The binder, an 83-residue minibinder, covers a helical face of a toxin from Vandammella animalimorsus, where nonpolar side chains lie among charged ones. The target chain may be just one domain of the toxin. Nothing here was measured: all structures and changes in binding come from computation.

Target sequence: MPVNYQLTNQAVADLASIWEYSANQWGIAQAERYVRLIDQACQALGAGRLQGQSAEAIRSGYHKYVIGQHLLFYRHQGSNPLLIVRILHQRMDAARHLE

Starting binder sequence: MSIKKILEKLEKLAIKALRSNSDEAFEELIDAAKELFKEAGGKDEEIDEEIEEFIKIIKEKGSDGIIEVRIFIKRIKYKKRNQ

Here is the predicted structure of the unmutated complex.
């Protein structure tokens, strides 16, 4: 019953954009496969099966994890599930987009 | 009913159904998913297949299956726009 992670409103929009871009480029089946890959990484990070790197230089308390062509930016919420703050393409300026 | 409100309802109903594992809770989820499918412009002849697959995936994944609510909604809206 406990979920492993939560998304911010911005991360929800990020994921939706990733799905749509991927569907336009590779078709629905491939887009859903990729979104499920991102979901699996988020689940594993939240469960402690994976660990990202510190992104302290970008924002205090933040971590990052590379999955596919994207970076998952996340932070811990004490007793609450892991919070996925943004899901940004690797070529984006993370410091500008985390605000 | 707005799409945003339907999304919130679907996620809440999915969690309830998985927690309780009751036929009644899954029937509520099915009804809400059918409402969304029709609101998004889905075809009547496809509704049973799409809903059946959605429910199957939710049951298989349990709490890991909440992503499938978002995928379901996005797929239906995408297909509508590209018909």
């Amino acid at each position: 019953m406990p979920v492993n992670y939560q998304l911010t409103n911005q991360a929800v929009a990020d994921l939706a954009s990733i799905w749509e871009y991927s569907a336009n480029q590779w078709g629905i089946a491939q887009a859903e496969r990729y979104v499920r890959l991102i979901d699996q990484a988020c689940q594993a990070l939240g469960a402690g099966r994976l660990q990202g790197q510190s992104a302290e230089a970008i924002r205090s308390g933040y971590h990052k994890y590379v999955i596919g062509q994207h970076l998952l930016f996340y932070r811990h919420q004490g007793s609450n599930p892991l919070l996925i703050v943004r899901i940004l393409h690797q070529r984006m300026d993370a410091a500008r987009h985390l605000e | 009913m707005s799409i945003k409100k339907i999304l919130e309802k679907l996620e809440k109903l999915a969690i309830k159904a998985l927690r309780s594992n009751s036929d009644e809770a899954f029937e509520e989820l099915i009804d809400a998913a059918k409402e969304l499918f029709k609101e998004a412009g889905g075809k009547d002849e496809e509704i049973d297949e799409e809903i059946e697959e959605f429910i199957k995936i939710i049951k298989e994944k349990g709490s890991d299956g909440i992503i499938e609510v978002r995928i379901f909604i996005k797929r239906i809206k995408y297909k509508k726009r590209n018909q």

At the outset, the binder touches the target mainly through helix 4. Its Ile67 and Ile71 rest against target Val35, and its Tyr78 lies against target Trp19, Ala23 and Ile28. Salt bridges join binder Glu68 to target Arg36, binder Arg75 to target Glu32, and binder Lys74 and Arg81 to target Glu20. Each round mutates the parent, meaning the best design so far, and is judged against it.

## Round 1: positions 64 and 81

Asp64Tyr+Arg81Ala is predicted to bind far worse than the starting design, which stays the parent. Both positions are in helix 4, where Asp64 only grazes target Asn4, Asp39 and Gln43, and Arg81 pairs with target Glu20. The variant cannot be placed reliably on the target, so its contacts are unknown. The bulky new ring, the missing charge or both could be responsible.

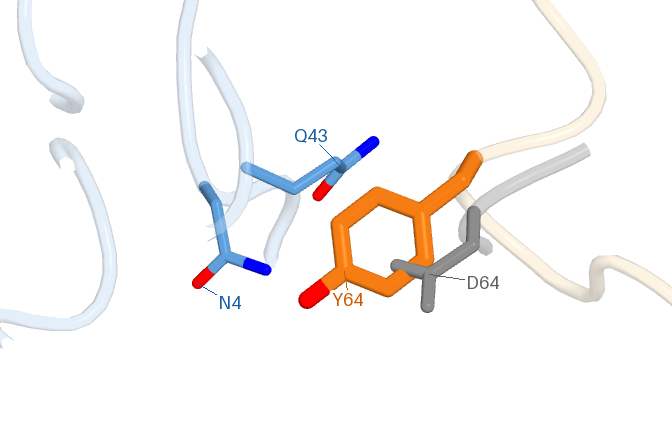
Asp64Tyr overlaid on the parent's pose near target Asn4 and Gln43, with the old side chain gray, the new one orange and target residues blue. The close-ups each come from a single predicted structure, whose polar contacts are dashed; the text counts only contacts that most of the models share.

## Round 2: position 70

Arg70Phe is superior by the score and becomes the parent. In helix 4, the arginine lies against target Val12, whereas the phenylalanine meets target Leu15 and Ala16. This nonpolar patch plausibly suits a ring better than a charged group. The pose also shifts, bringing in helix 1: binder Ile15 reaches target Val12, and binder Arg19 hydrogen-bonds to target Asn9. Binder Arg75 loses touch with target Trp19, and binder Tyr78 with target Glu20.

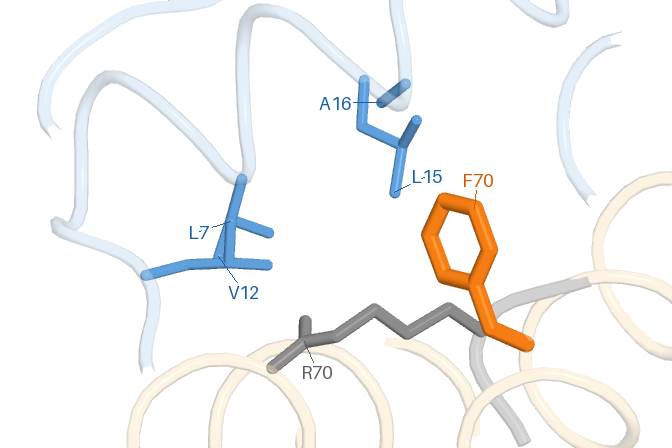
Arg70Phe with target Leu7, Val12, Leu15 and Ala16.

## Round 3: positions 22 and 75

With Ser22His+Arg75Val, predicted binding weakens, and the pair is dropped. Loop position 22 has no stable contact with the target in either form. In helix 4, Val75 still touches target Ile28 and Glu32 but cannot replace the arginine's salt bridge to Glu32. That loss is the likeliest cause, though it is not tested alone. A new backbone hydrogen bond between binder Leu18 and target Leu7 does not make up the difference.

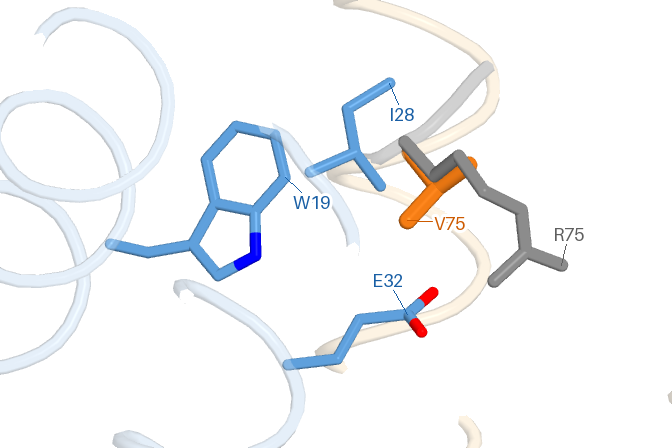
Arg75Val with target Trp19, Ile28 and Glu32.

## Round 4: positions 68 and 71

Glu68Asp+Ile71Leu scores about level with the parent and is not kept. Both helix 4 mutations preserve the local chemistry. The shorter Asp68 still forms the salt bridge with target Arg36, and Leu71 meets target Glu32, Val35 and Arg36 as the isoleucine does. Nearby, binder Lys61 approaches the like-charged target Arg36, and binder Arg75 packs less against target Glu32.

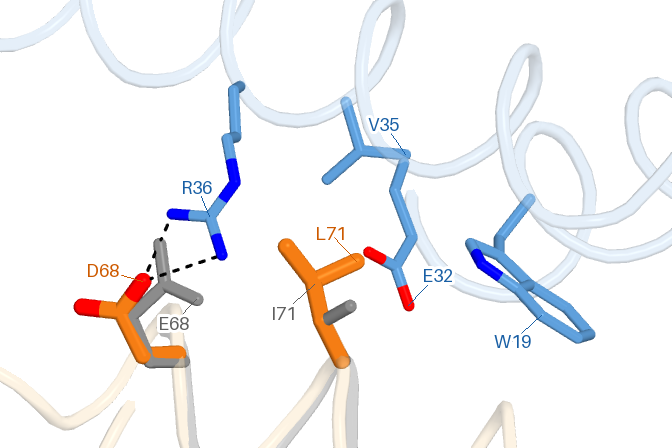
Ile71Leu and Glu68Asp with target Trp19, Glu32, Val35 and Arg36.

## Round 5: positions 19 and 81

The score ranks Arg19Phe+Arg81Met as inferior, so the parent stands. Arg19, in helix 1, hydrogen-bonds to target Asn9 and, backbone to backbone, to target Leu7. The phenylalanine merely leans on target Leu7 and Thr8, while binder Ser20 and Asn21 lose hydrogen bonds to target Gln6 and Tyr5. Met81 also gives up the salt bridge to target Glu20. Loosening along the target's N-terminal strand may matter, but the two effects cannot be separated.

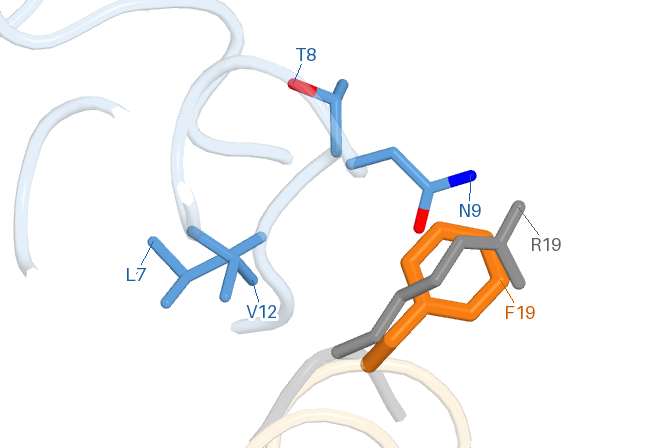
Arg19Phe with target Leu7, Thr8, Asn9 and Val12.

## Round 6: positions 68 and 70

Glu68Ala+Phe70Tyr is predicted to bind worse and is set aside. Alanine has no charge to offer target Arg36 and loses steady contact with the target. Tyr70 only brushes target Leu15 and Ala16, perhaps because its hydroxyl fits poorly on the nonpolar patch that phenylalanine covers. Either change could account for the decline.

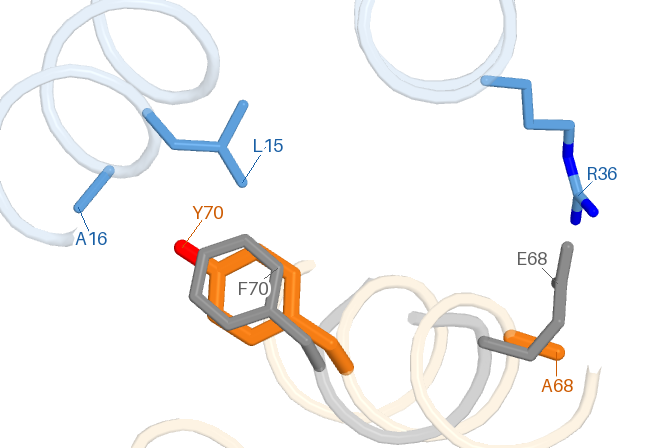
Phe70Tyr and Glu68Ala with target Leu15, Ala16 and Arg36.

## Round 7: positions 19 and 71

Predicted binding improves with Arg19Val+Ile71Leu, and both mutations are carried forward. Val19 stays against target Asn9, without the arginine's hydrogen bond, and its backbone bonds to target Gln6, a role that binder Ser20 loses. The backbone bond to target Leu7 passes from binder position 19 to Leu18, and binder Asn21 gains one to the backbone of target Val3.

Leu71 keeps the isoleucine's contacts and was part of a neutral pair in round 4. This points to the rearrangement along the strand as the benefit, although Val19 is not tested alone.

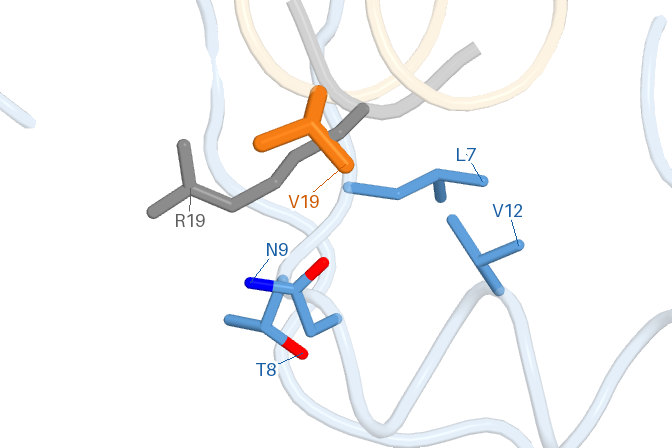
Arg19Val with target Leu7, Thr8, Asn9 and Val12.

## Round 8: position 18

Leu18Val is inferior by the score and is discarded. Valine still touches target Leu7, but the backbone hydrogen bond to that residue disappears, as do the bonds from binder Val19 to target Gln6 and binder Asn21 to target Val3. The shorter, β-branched side chain may hold the end of helix 1 less well against the strand. Added contact between binder Lys74 and target Glu20 does not compensate.

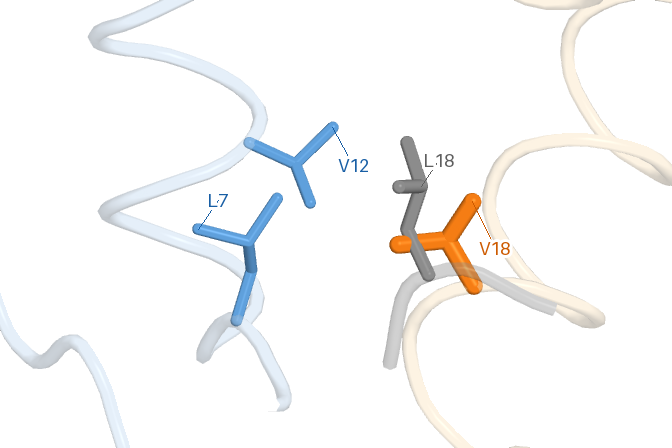
Leu18Val with target Leu7 and Val12.

## Round 9: position 71

Leu71Tyr causes a large drop in predicted binding, and leucine is retained. Of the leucine's three target partners, Glu32, Val35 and Arg36, tyrosine keeps only Val35. Farther away, binder Leu18 and Asn21 lose their hydrogen bonds to target Leu7 and Val3. The ring is probably too large for this central site and disturbs how the whole binder sits.

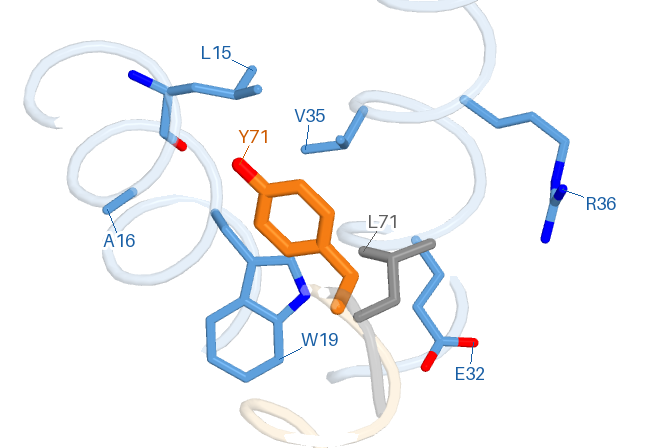
Leu71Tyr with target Leu15, Ala16, Trp19, Glu32, Val35 and Arg36.

## Round 10: positions 15 and 63

Ile15Thr+Ser63Lys is predicted to bind better and takes over as parent. In helix 1, the smaller Thr15 keeps the contact with target Val12, which binder Leu18 now reaches too. In helix 4, Lys63 gives up the serine's hydrogen bond to the backbone of target Met1 and only skims target Val3. Threonine may leave room for a closer fit, but the contacts do not clearly explain the gain or assign it to either mutation.

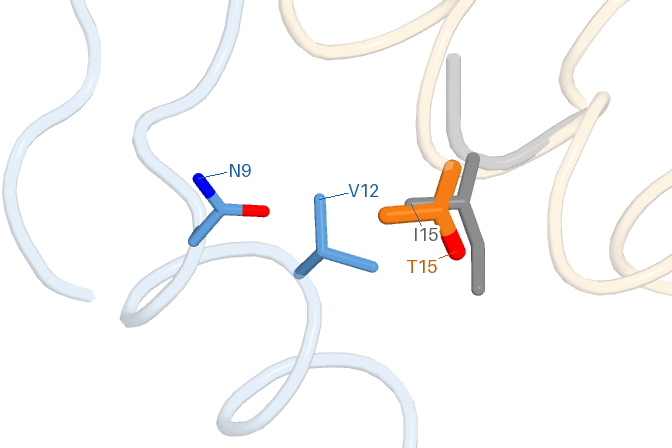
Ile15Thr with target Asn9 and Val12.

## Round 11: positions 68 and 81

Glu68Asp+Arg81Lys leaves the score essentially unchanged and is not adopted. Aspartate again holds the salt bridge to target Arg36. Lys81, although positive, makes no lasting contact with target Glu20, which suggests that the arginine's bridge at this edge of the interface is dispensable. Binder Asn21 also slips from target Val3 and Pro81, and binder Ile67 from target Val35, at no evident net cost.

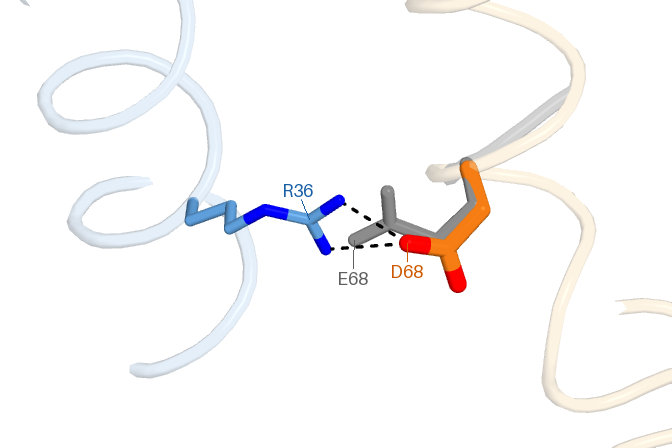
Glu68Asp with target Arg36.

## Round 12: positions 67 and 71

Ile67Thr+Leu71His is far inferior by the score, and neither mutation is kept. Thr67, in helix 4, retains target Asp39 but loses target Val35. His71 keeps the leucine's partners and even adds a hydrogen bond to target Trp19, yet binder Leu18 and Val19 lose their bonds to the target strand. Two more polar side chains beside target Val35 may be costly, and the extra hydrogen bond does not rescue the pair.

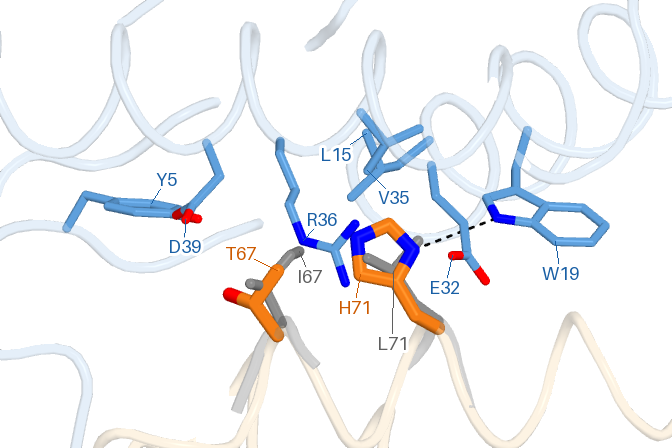
Leu71His and Ile67Thr with target Tyr5, Leu15, Trp19, Glu32, Val35, Arg36 and Asp39.

## Round 13: position 63

For Lys63Leu the prediction is worse binding, so lysine stays. Lysine makes only glancing contact with target Val3, and leucine similarly light contact with target Met1, Pro2 and Val3. Binder Asn21 even gains a hydrogen bond to the backbone of target Tyr5. These contacts do not explain the decline.

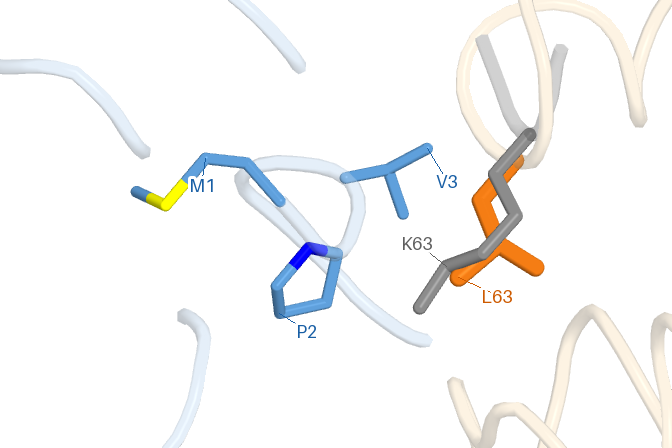
Lys63Leu with target Met1, Pro2 and Val3.

## Round 14: positions 68 and 71

Glu68Gly+Leu71Val proves inferior by the score and is dropped. Both mutations pull back from target Arg36: glycine forfeits the salt bridge, and valine reaches only target Glu32 and Val35. Binder Ile67 also loses target Val35. Thinner packing, the missing charge and glycine's tendency to destabilize a helix could each contribute.

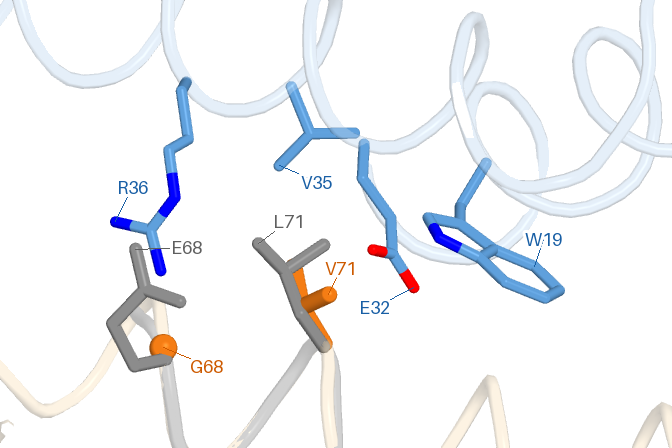
Leu71Val and Glu68Gly with target Trp19, Glu32, Val35 and Arg36.

## Round 15: positions 18 and 46

Leu18Tyr+Glu46Ile is superior by the score, giving a new parent. Tyr18 keeps the leucine's contacts with target Leu7 and Val12, preserves the backbone bond to Leu7, and extends to target Tyr5. Binder Ser20 and Asn21 engage target Gln6, while Asn21 packs less against target Val3 and Pro81, and binder Ile67 leaves target Val35. Position 46, in helix 3, has no stable target contact before or after. Broader coverage by the ring is thus the likelier cause, though an indirect effect of Ile46 remains possible.

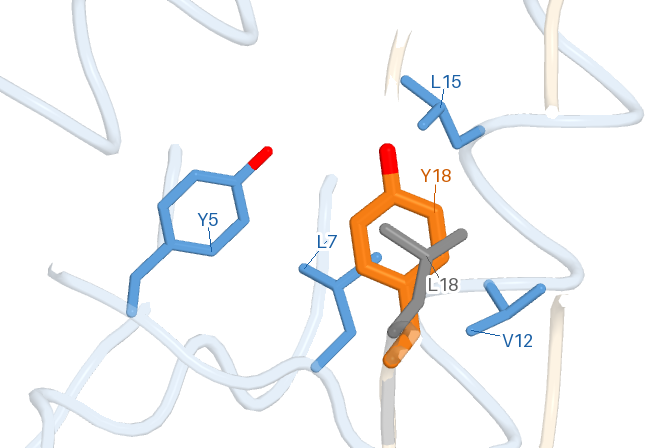
Leu18Tyr with target Tyr5, Leu7, Val12 and Leu15.

## Round 16: position 74

Lys74Gln makes little difference to predicted binding, and the parent is unchanged. Glutamine loses the salt bridge to target Glu20 but still lies along target Ala16 and Trp19. Binder Phe70 gains target Val35, while binder Ser20 loses its bond to target Gln6. Packing at this helix 4 position seems to matter more than charge.

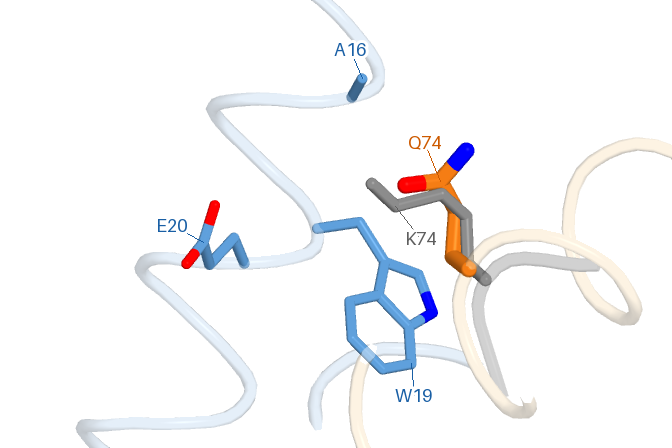
Lys74Gln with target Ala16, Trp19 and Glu20.

## Round 17: position 68

Glu68Phe is predicted to bind worse and is not carried forward. The ring rests against target Arg36 but cannot form a salt bridge, and a new contact between binder Phe70 and target Val35 does not offset the change. This single mutation supports a preference for an acid here, consistent with the declines involving alanine and glycine and the level results involving aspartate.

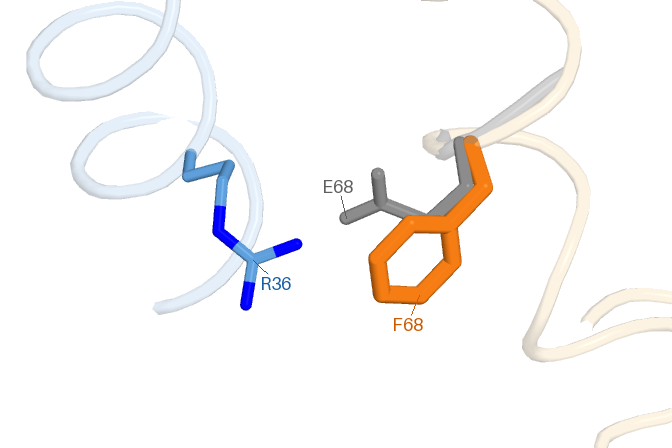
Glu68Phe with target Arg36.

## Round 18: positions 63 and 71

Lys63Met+Leu71Asp scores as far inferior, and the parent is kept. In the parent, Lys63 touches target Pro2, and Leu71 sits against target Glu32, Val35 and Arg36. No dependable binding arrangement emerges for the variant. Burying an acid beside target Val35 and Glu32 is a plausible cause, but Met63 may share the responsibility.

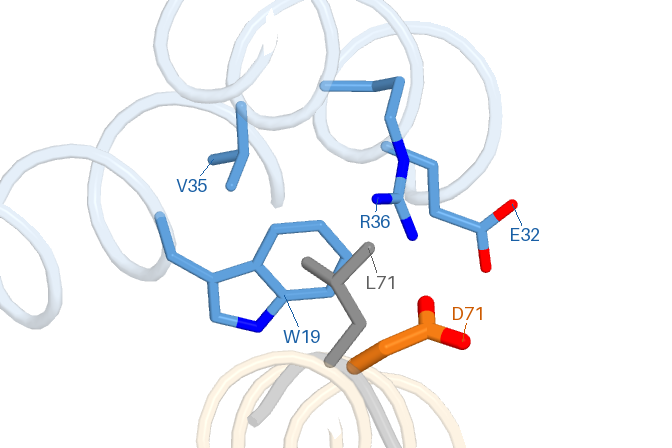
Leu71Asp with target Trp19, Glu32, Val35 and Arg36.

## The resulting design

The best design is that of round 15, which carries Ile15Thr+Leu18Tyr+Arg19Val+Glu46Ile+Ser63Lys+Arg70Phe+Ile71Leu. It is predicted to bind far better than the starting design, and its interface is modelled with confidence.

Final binder sequence: MSIKKILEKLEKLATKAYVSNSDEAFEELIDAAKELFKEAGGKDEIIDEEIEEFIKIIKEKGKDGIIEVFLFIKRIKYKKRNQ

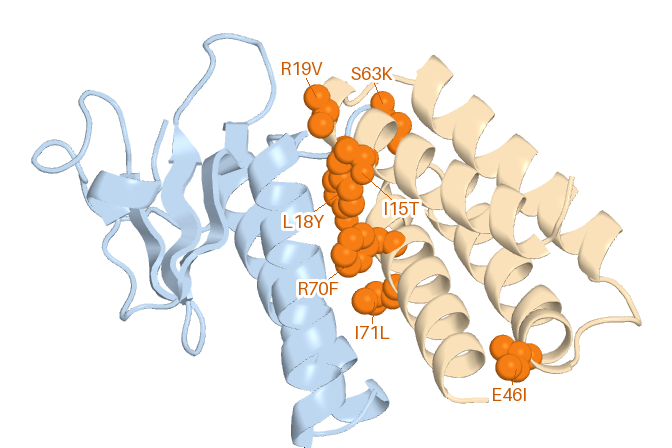
The whole final complex, with the target pale blue, the binder pale orange and side chains that differ from the start as orange spheres.

## What the predictions favor

The predictions favor a nonpolar center on binder helix 4, with phenylalanine at 70 over target Leu15 and Ala16, and leucine or isoleucine at 71 against target Val35. Variants with a ring, an acid or the smaller valine at 71 all fare worse. Beside this center, binder position 68 calls for glutamate or aspartate facing target Arg36. Binder Arg75 appears worth keeping opposite target Glu32, whereas either salt bridge to target Glu20, from binder 74 or 81, seems individually expendable. Binder Tyr78 covers target Trp19, Ala23 and Ile28 in the final design but is never varied.

The other favored anchor is the end of binder helix 1, hydrogen-bonded along the target's N-terminal strand. The best combination has threonine at 15, valine at 19, and tyrosine at 18 spanning target Tyr5, Leu7 and Val12, although each arrives with a second mutation. Lysine is preferred to leucine at binder 63, for reasons the contacts leave open. The changes to avoid are shortening binder 18 to valine, removing the acid at 68, and putting bulk or polarity at 71.